A cysteine, the only one in the chain, sat on a helix beside the exposed edge of a β-sheet. That helix and that edge made up the site on our target, a dinitrogenase iron-molybdenum cofactor biosynthesis domain-containing protein from the FCB group of bacteria. The binder was a nanobody of 124 residues.

Here is the target: MQKFKVAFATDNGKTFMSRHFGDAEYYYIYEIDNKNAEFIKKISNTTEEEEDVHADPKKAKGISNLLLEENVSVVVSKIFGPNIKRIKKKFVCIVVKDEELDTGIRKVCESIGKIYEEWEKGEDRKHLSF

And here is the starting nanobody: EVQLVESGGGLVQPGGSLTLSCAASGFLSENEVVAWYRQAPGKKRELVAGILLTFIVRYMDSVKGRFTISRDNAKNSVYLQMNSLRAEDTAVYYCATGDSDAFDSDDDEDYSLWGQGTLVTVSS

The predicted pose of the binder on its target:
């Protein structure tokens, strides 16, 4: 059974926002297979993360790196913007037109096989549209 | 008026299993969250599991992998399958409903309708 950790870009956990993937206030992580979507955690977007390039190697991490650390393989948003070229090398990117997060979650559940096929392509993958 | 009635509680040995049922006497929308909470003596009520629609689920960390929440719309019921039970699972278990906003909330005050509870005792 195919199972993925999937991050949904959202400001409220209920609806998708009409901004680029990297601009969401939160990323809701679900573990999803063809039967269930299990809520795992909410990650805040720390757009104010400092990169202290002058004093300390301690660096703020971009959202893609935080999602990779959570073992996310799939990302879902209404809009990805020009960064999709870089993001699709790390994740399966799914563009949705739906307003409600739960509709997007259902579509991911129903399309796990298609998502797995795209994941297996590695850096040759294209985004999916649902 | 909708009422929630829990059943299936009882005495069980550590490592055992129980299935709790929550039957609604009236219509529950699929957009309503149904959750199981539990309260041990002297402790605050804590979320055990929640379900939105039939497939969006949530579990507290200590029960993940052992408990499974499910919903049967034809029977207007929600279930909690509890496996590998431990002494710390001893509590009164309540089912509750709330608006969809309650699903990712840490606050039990977001749930407006509660059952009376069913006692689960895990003891040697």
């Amino acid at each position: 059974m195919q199972k993925f950790k999937v991050a949904f870009a959202t400001d409220n956990g209920k609806t998708f926002m009409s901004r680029h993937f990297g601009d969401a206030e939160y990323y809701y992580i679900y573990e999803i297979d063809n039967k269930n979507a299990e809520f795992i955690k909410k990650i805040s977007n720390t757009t104010e993360e400092e990169e202290d390039v002058h004093a300390d190697p301690k660096k703020a991490k971009g959202i893609s790196n935080l999602l990779l650390e959570e073992n996310v393989s799939v990302v879902v948003s209404k809009i990805f913007g020009p960064n999709i070229k870089r993001i699709k090398k790390k994740f399966v990117c799914i563009v949705v037109k739906d307003e409600e997060l739960d509709t997007g979650i259902r579509k991911v559940c129903e399309s796990i096989g298609k998502i797995y096929e795209e994941w297996e392509k590695g850096e040759d993958r294209k985004h999916l549209s649902f | 008026e909708v009422q929630l009635v829990e059943s299936g509680g009882g005495l069980v040995q550590p490592g055992g299993s129980l299935t709790l049922s929550c039957a609604a006497s009236g219509f529950l929308s699929e957009n309503e969250v149904v959750a199981w909470y539990r309260q041990a003596p002297g402790k605050k009520r804590e979320l055990v599991a929640g379900i939105l629609l039939t497939f969006i689920v949530r579990y507290m960390d200590s029960v993940k992998g052992r408990f499974t929440i499910s919903r049967d719309n034809a029977k207007n019921s929600v279930y909690l399958q509890m496996n590998s039970l431990r002494a710390e699972d001893t509590a009164v278990y309540y089912c509750a409903t709330g608006d969809s906003d309650a699903f990712d909330s840490d606050d039990d005050e977001d749930y407006s309708l509660w059952g009376q509870g069913t006692l689960v005792t895990v003891s040697s």

Every structure and binding effect I describe was computed, and none was measured. I number residues sequentially along each chain, without an antibody numbering scheme.

In the starting model, the nanobody's CDR2 lay along a target strand, with backbone hydrogen bonds from F55 to target A37 and from V57 to target A37 and F39. The F55 ring rested on I105, R106 and that cysteine, C109, in the target helix. CDR3 reached the target's K14, Y28 and F39. Each candidate was built on the best design up to that point, which I'll call the working design, and compared with it. All changes were to the nanobody.

The first candidate, F55→S/D101→E, was predicted to weaken binding greatly. Serine removed the ring that had covered the target helix, while glutamate lengthened the acid that had paired with target K14. The model could no longer place the nanobody reliably, so there were no new contacts to inspect, and this pair alone could not tell us which change mattered.

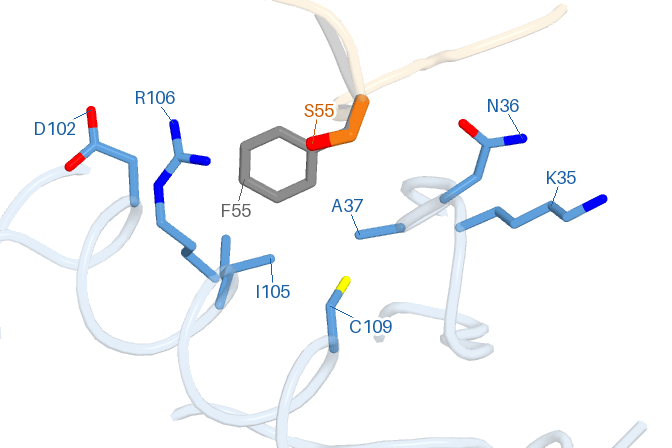
F55→S laid onto the earlier pose near target I105, R106 and C109, with the old side chain gray, the new one orange and target residues blue. Each close-up shows one of several predicted models, with close polar atoms joined by dashes; only those that persist from model to model count as bonds in the text.

Next came L53→K, and predicted binding fell sharply. Leucine had rested against target D102. You might expect a lysine to pair with that acid, but no dependable arrangement emerged. Repulsion from the nearby target R106 was one possible cost, though there were no contacts to confirm it.

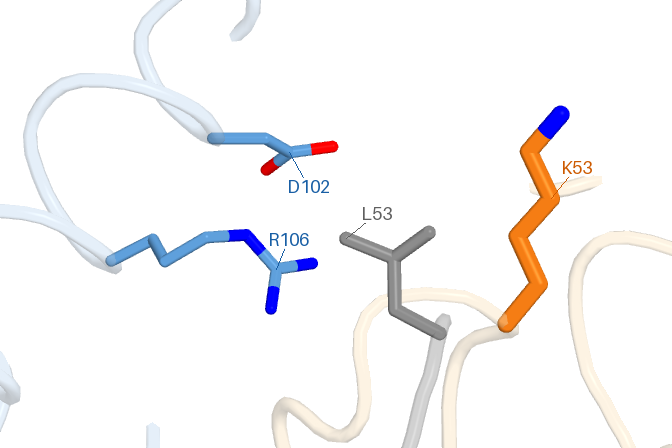
L53→K beside target D102 and R106.

With F55→L/R58→V, binding was predicted to be much weaker. Both side chains became smaller, one where it had met the target helix and the other where it had met target F39. The position of the nanobody became uncertain, and the loss could not be divided between the two changes.

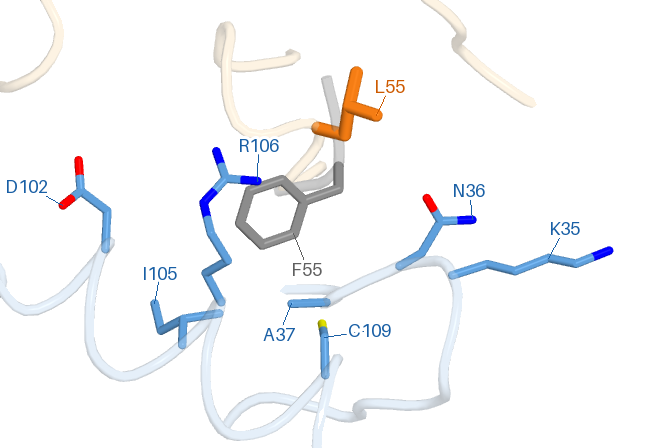
F55→L overlaid on the earlier pose, with target A37, I105, R106 and C109.

D101→E on its own was predicted to leave binding about the same, and the starting design stayed. Glutamate still lay against target K14 but lost the salt bridge. That suggested the bridge was worth little, and it pointed to F55→S as the likely trouble in the first candidate.

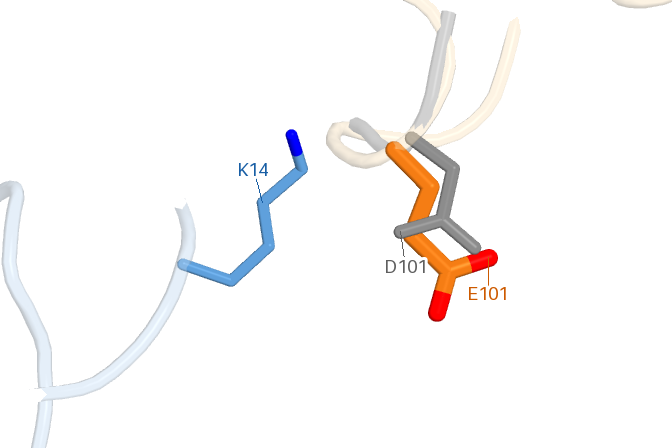
D101→E next to target K14.

The pair N31→D/D101→S was predicted to strengthen binding. In CDR1, N31 had made no steady contact, and its replacement put a negative charge near the target's negative D102. In CDR3, serine gave up the salt bridge and only grazed target K14. These contacts did not explain the gain, but both changes went into the working design.

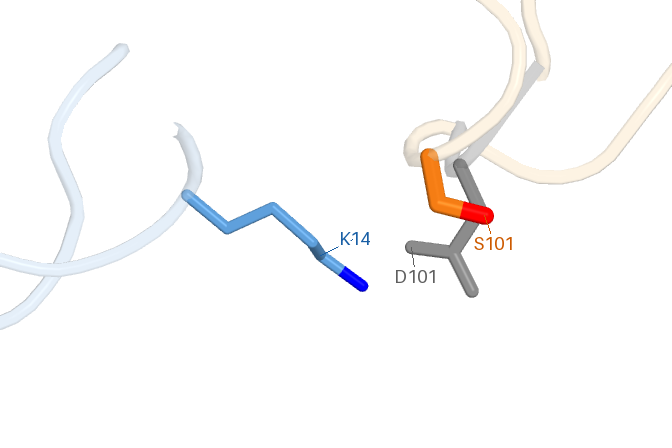
D101→S and target K14.

For F55→M/S101→K, the prediction was a large weakening of binding, and no trustworthy complex was found. Methionine is hydrophobic but lacks the flat, rigid face that F55 had offered the helix. Lysine brought a positive charge to a position that had been near target K14. Either could have contributed.

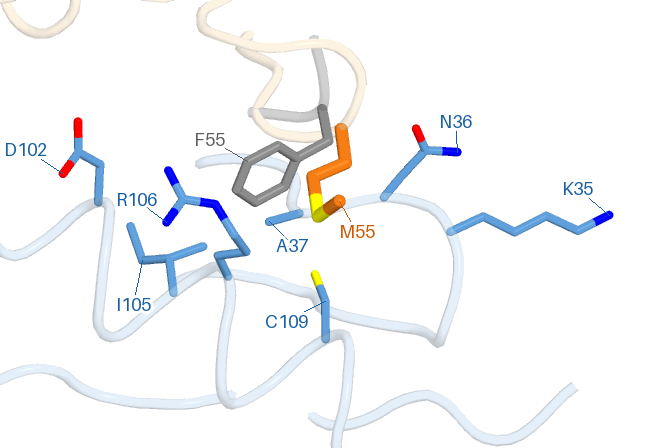
F55→M with target I105, R106 and C109.

L53→K was then tried on the updated working design, where predicted binding was essentially unchanged. Where leucine had simply touched target D102, lysine formed a salt bridge, but it also approached the positive R106 of the target. Attraction and repulsion may have cancelled. The change was not kept, but notice how differently the same substitution fared once two other residues had changed.

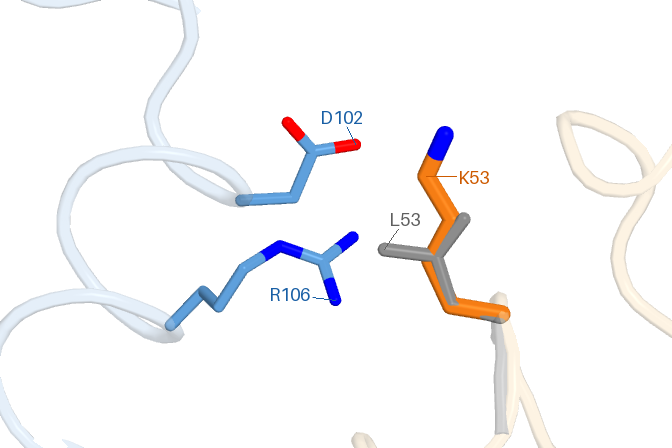
L53→K shown with target D102 and R106.

The candidate F55→L/D99→N/D104→Y was predicted to weaken binding. Tyrosine traded the aspartate's hydrogen bond to target Y28 for one to target Y30, and lay against both rings and target F39. Position 99 made no steady contact either way. Leucine, however, lost the hold on the helix and only brushed target A37. The nanobody shifted, and its L53 and I56 left target D102. The new CDR3 contacts apparently could not make up for what CDR2 lost.

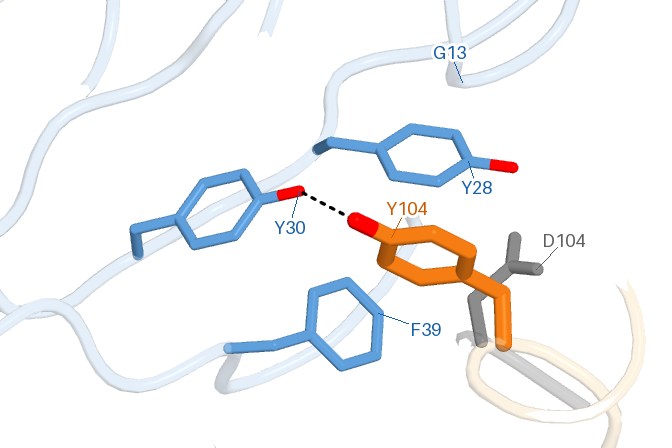
D104→Y among target Y28, Y30 and F39.

L53→G/S100→P/S101→H also gave weaker predicted binding. Glycine left no side chain to meet target D102, while positions 100 and 101 only skimmed target K14, before and after. The nanobody's F55 gained a contact with target A37. The lost leucine contact or altered loop flexibility could have outweighed that, but the changes were not tested separately.

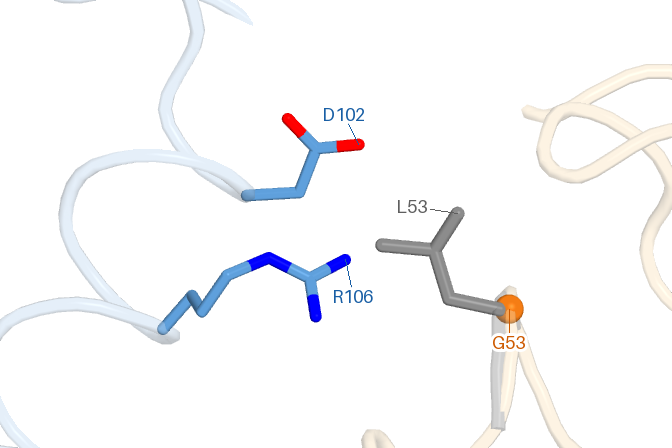
L53→G near target D102 and R106.

Then came L53→F/D99→L/S100→D, which was predicted to weaken binding. Phenylalanine lay against target D102 as leucine had, position 99 still found no steady partner, and aspartate turned a glancing contact with target K14 into a salt bridge. The contacts offered no clear reason for the loss. Evidently an added salt bridge did not guarantee a better candidate.

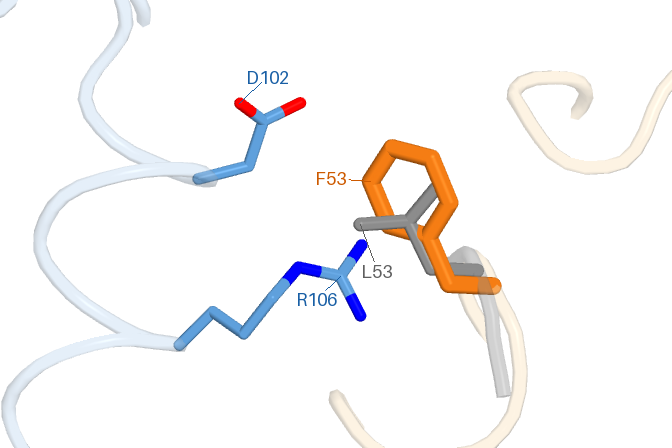
L53→F alongside target D102 and R106.

What about F55→L alone? It was predicted to weaken binding severely, and the nanobody had no well-defined position on the target. Here the effect belonged to one change. Leucine kept the hydrophobic character, so I infer that the surface formed by target I105, R106 and C109 needed something more, probably the size and flat shape of the phenyl ring.

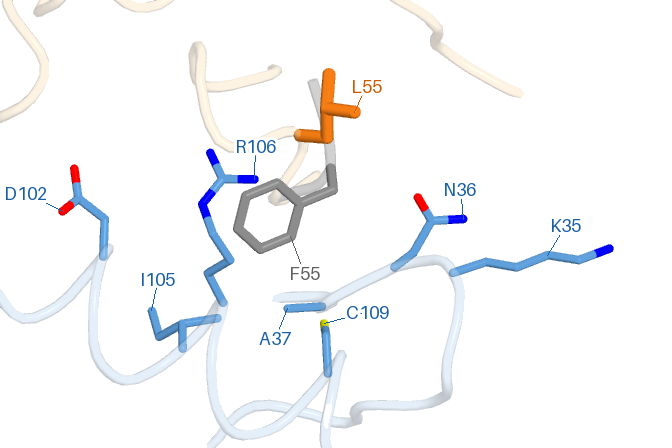
F55→L placed on the earlier pose, with target I105, R106 and C109.

F55→E/R58→L brought a steep drop in predicted binding, again without a reliable complex. Glutamate put a charge where the ring had covered a largely nonpolar patch, and burying a charge is usually costly. Leucine also replaced the arginine that had leaned on target F39, so this candidate did not isolate either change.

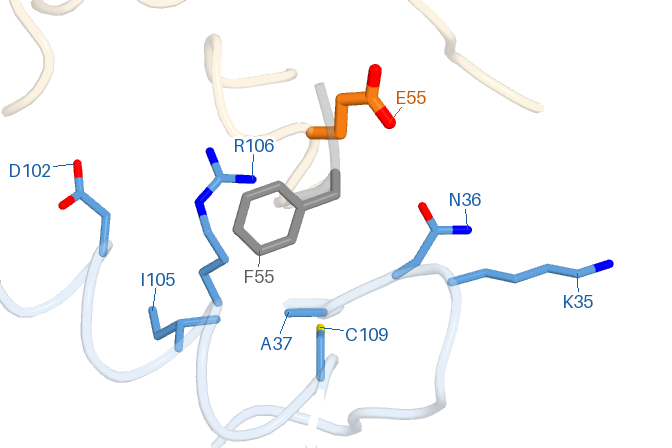
F55→E superimposed on the earlier pose, near target I105, R106 and C109.

With L53→P/I56→W, binding was predicted to weaken greatly. The nanobody's I56 had fitted among target Y30, D102 and I105, and its L53 had also touched D102. Tryptophan may have been too bulky for that space, or proline may have distorted the CDR2 backbone. The model gave no convincing arrangement from which to decide.

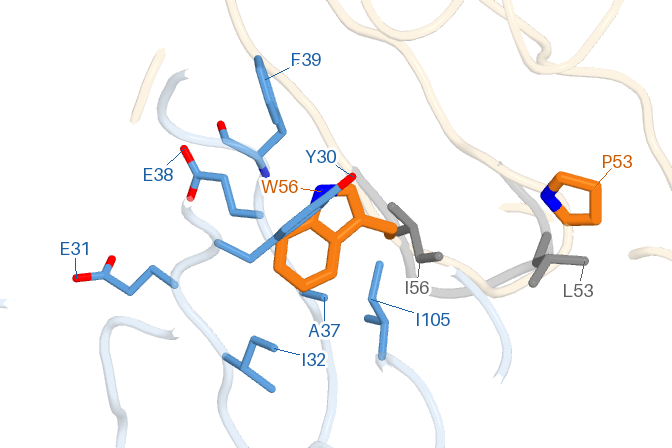
I56→W and L53→P laid onto the earlier pose, with target Y30, A37, F39 and I105.

The single change D104→P was predicted to strengthen binding. Aspartate had touched target Y28 and made a hydrogen bond to it. Proline gave up that bond but rested against both Y28 and F39 of the target. Its nonpolar ring sits well on aromatic faces, and its restricted backbone may also have steadied CDR3. P104 joined D31 and S101 in the working design.

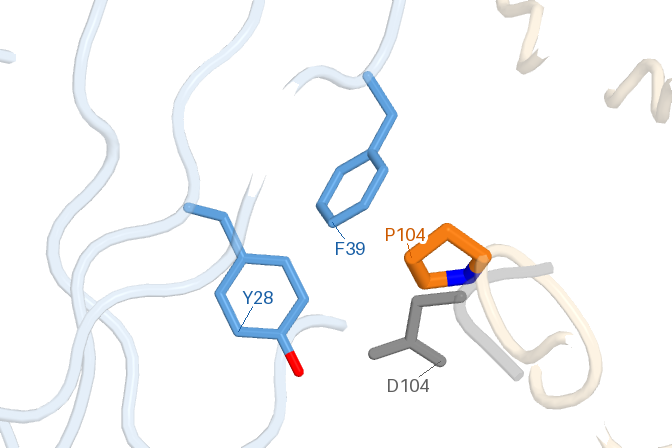
D104→P with target Y28 and F39.

L53→V/F55→Y/P104→A was predicted to make binding far weaker. Valine shortened the side chain near target D102, tyrosine added a hydroxyl to the ring facing the helix, and alanine removed the proline ring from the target's aromatic patch. No credible placement remained. With three changes together, we could not say whether tyrosine alone would have been tolerated.

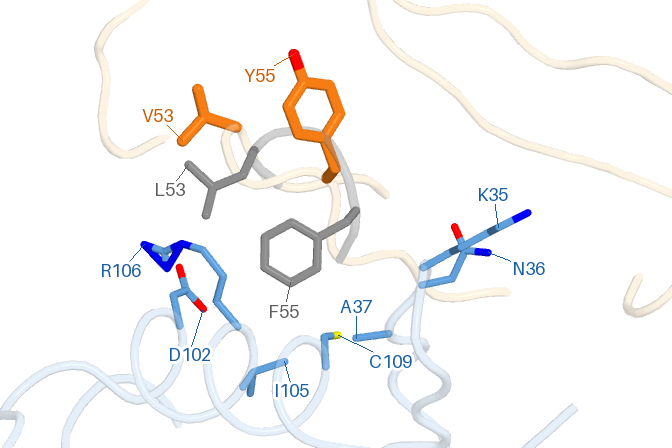
F55→Y and L53→V near target D102, I105, R106 and C109.

For E32→R/L53→K/R58→L, the prediction was stronger binding. Position 32, in CDR1, had no steady target contact with either charge. K53 formed a salt bridge where leucine had only touched target D102, this time without a close approach to target R106. L58 kept just a trace of the arginine's contact with target F39. The cleaner charge pairing may have helped, but L53→K had brought no gain alone, so the credit went to the combination. All three were carried forward.

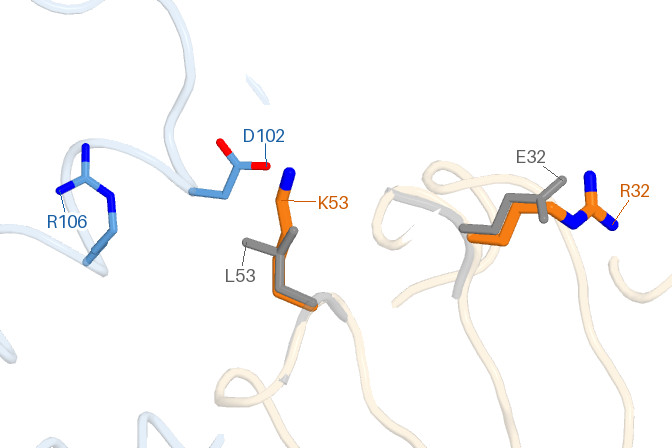
L53→K and E32→R with target D102 and R106.

On that background, F55→S was predicted to weaken binding greatly. Serine kept the backbone hydrogen bond to target A37, but the contacts with target I105, R106 and C109 disappeared. The nanobody's D31 also ceased to sit near the like charge of target D102. Since the backbone bond survived, the loss most plausibly came from the missing ring.

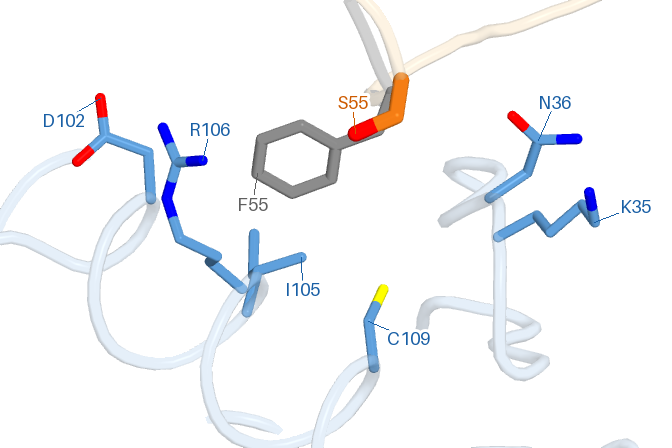
F55→S beside target I105, R106 and C109.

P104→D restored the original aspartate, and predicted binding became much weaker. The hydrogen bond to target Y28 returned, the contacts with target Y28 and F39 remained, and the nanobody's D99 even gained a salt bridge to target K14. Those contacts did not account for the drop. Proline's rigidity, or the cost of stripping water from an aspartate beside aromatic rings, would fit the results in both directions.

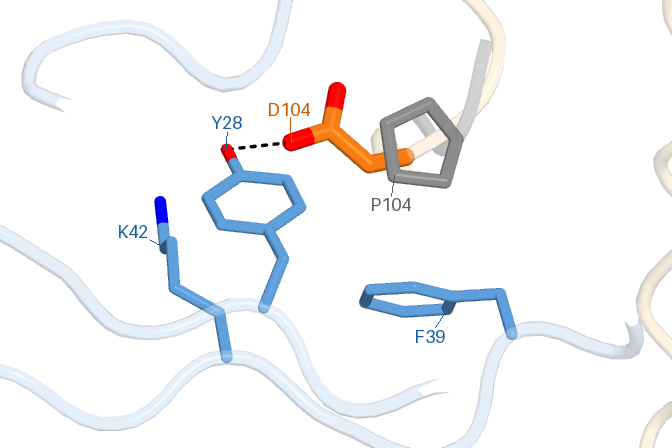
P104→D with target Y28, F39 and K42.

The best design overall therefore carried N31→D/E32→R/L53→K/R58→L/D101→S/D104→P. It was predicted to bind far more strongly than the starting nanobody, and its interface was modelled with confidence.

Here is its sequence: EVQLVESGGGLVQPGGSLTLSCAASGFLSEDRVVAWYRQAPGKKRELVAGILKTFIVLYMDSVKGRFTISRDNAKNSVYLQMNSLRAEDTAVYYCATGDSSAFPSDDDEDYSLWGQGTLVTVSS

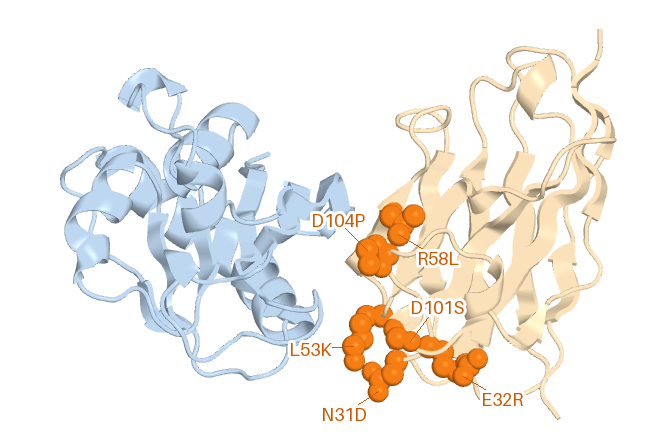
The whole final complex, with the target pale blue, the nanobody pale orange and the side chains that differ from the start as orange spheres.

So what did this target want from a binder? The predictions favored a CDR2 paired backbone to backbone with target A37 and F39, holding a phenylalanine at position 55 against target I105, R106 and C109. Beside it, the nanobody's I56 fitted against target Y30, D102 and I105. Its V57, Y59 and K64 met target E38, and its F103 met target Y30 and F39, although those four nanobody positions were never varied.

In CDR3, the predictions favored proline over aspartate at position 104, against target Y28 and F39. Charge pairs depended more on context. A lysine at nanobody position 53, facing target D102, was favored only alongside other changes, and a salt bridge to target K14 appeared dispensable, with the nanobody's S100 supplying a hydrogen bond there in the best design.

The predictions argued against combining proline at nanobody position 53 with tryptophan at 56, and above all against replacing F55. Every candidate that gave up that phenylalanine was predicted to bind more weakly.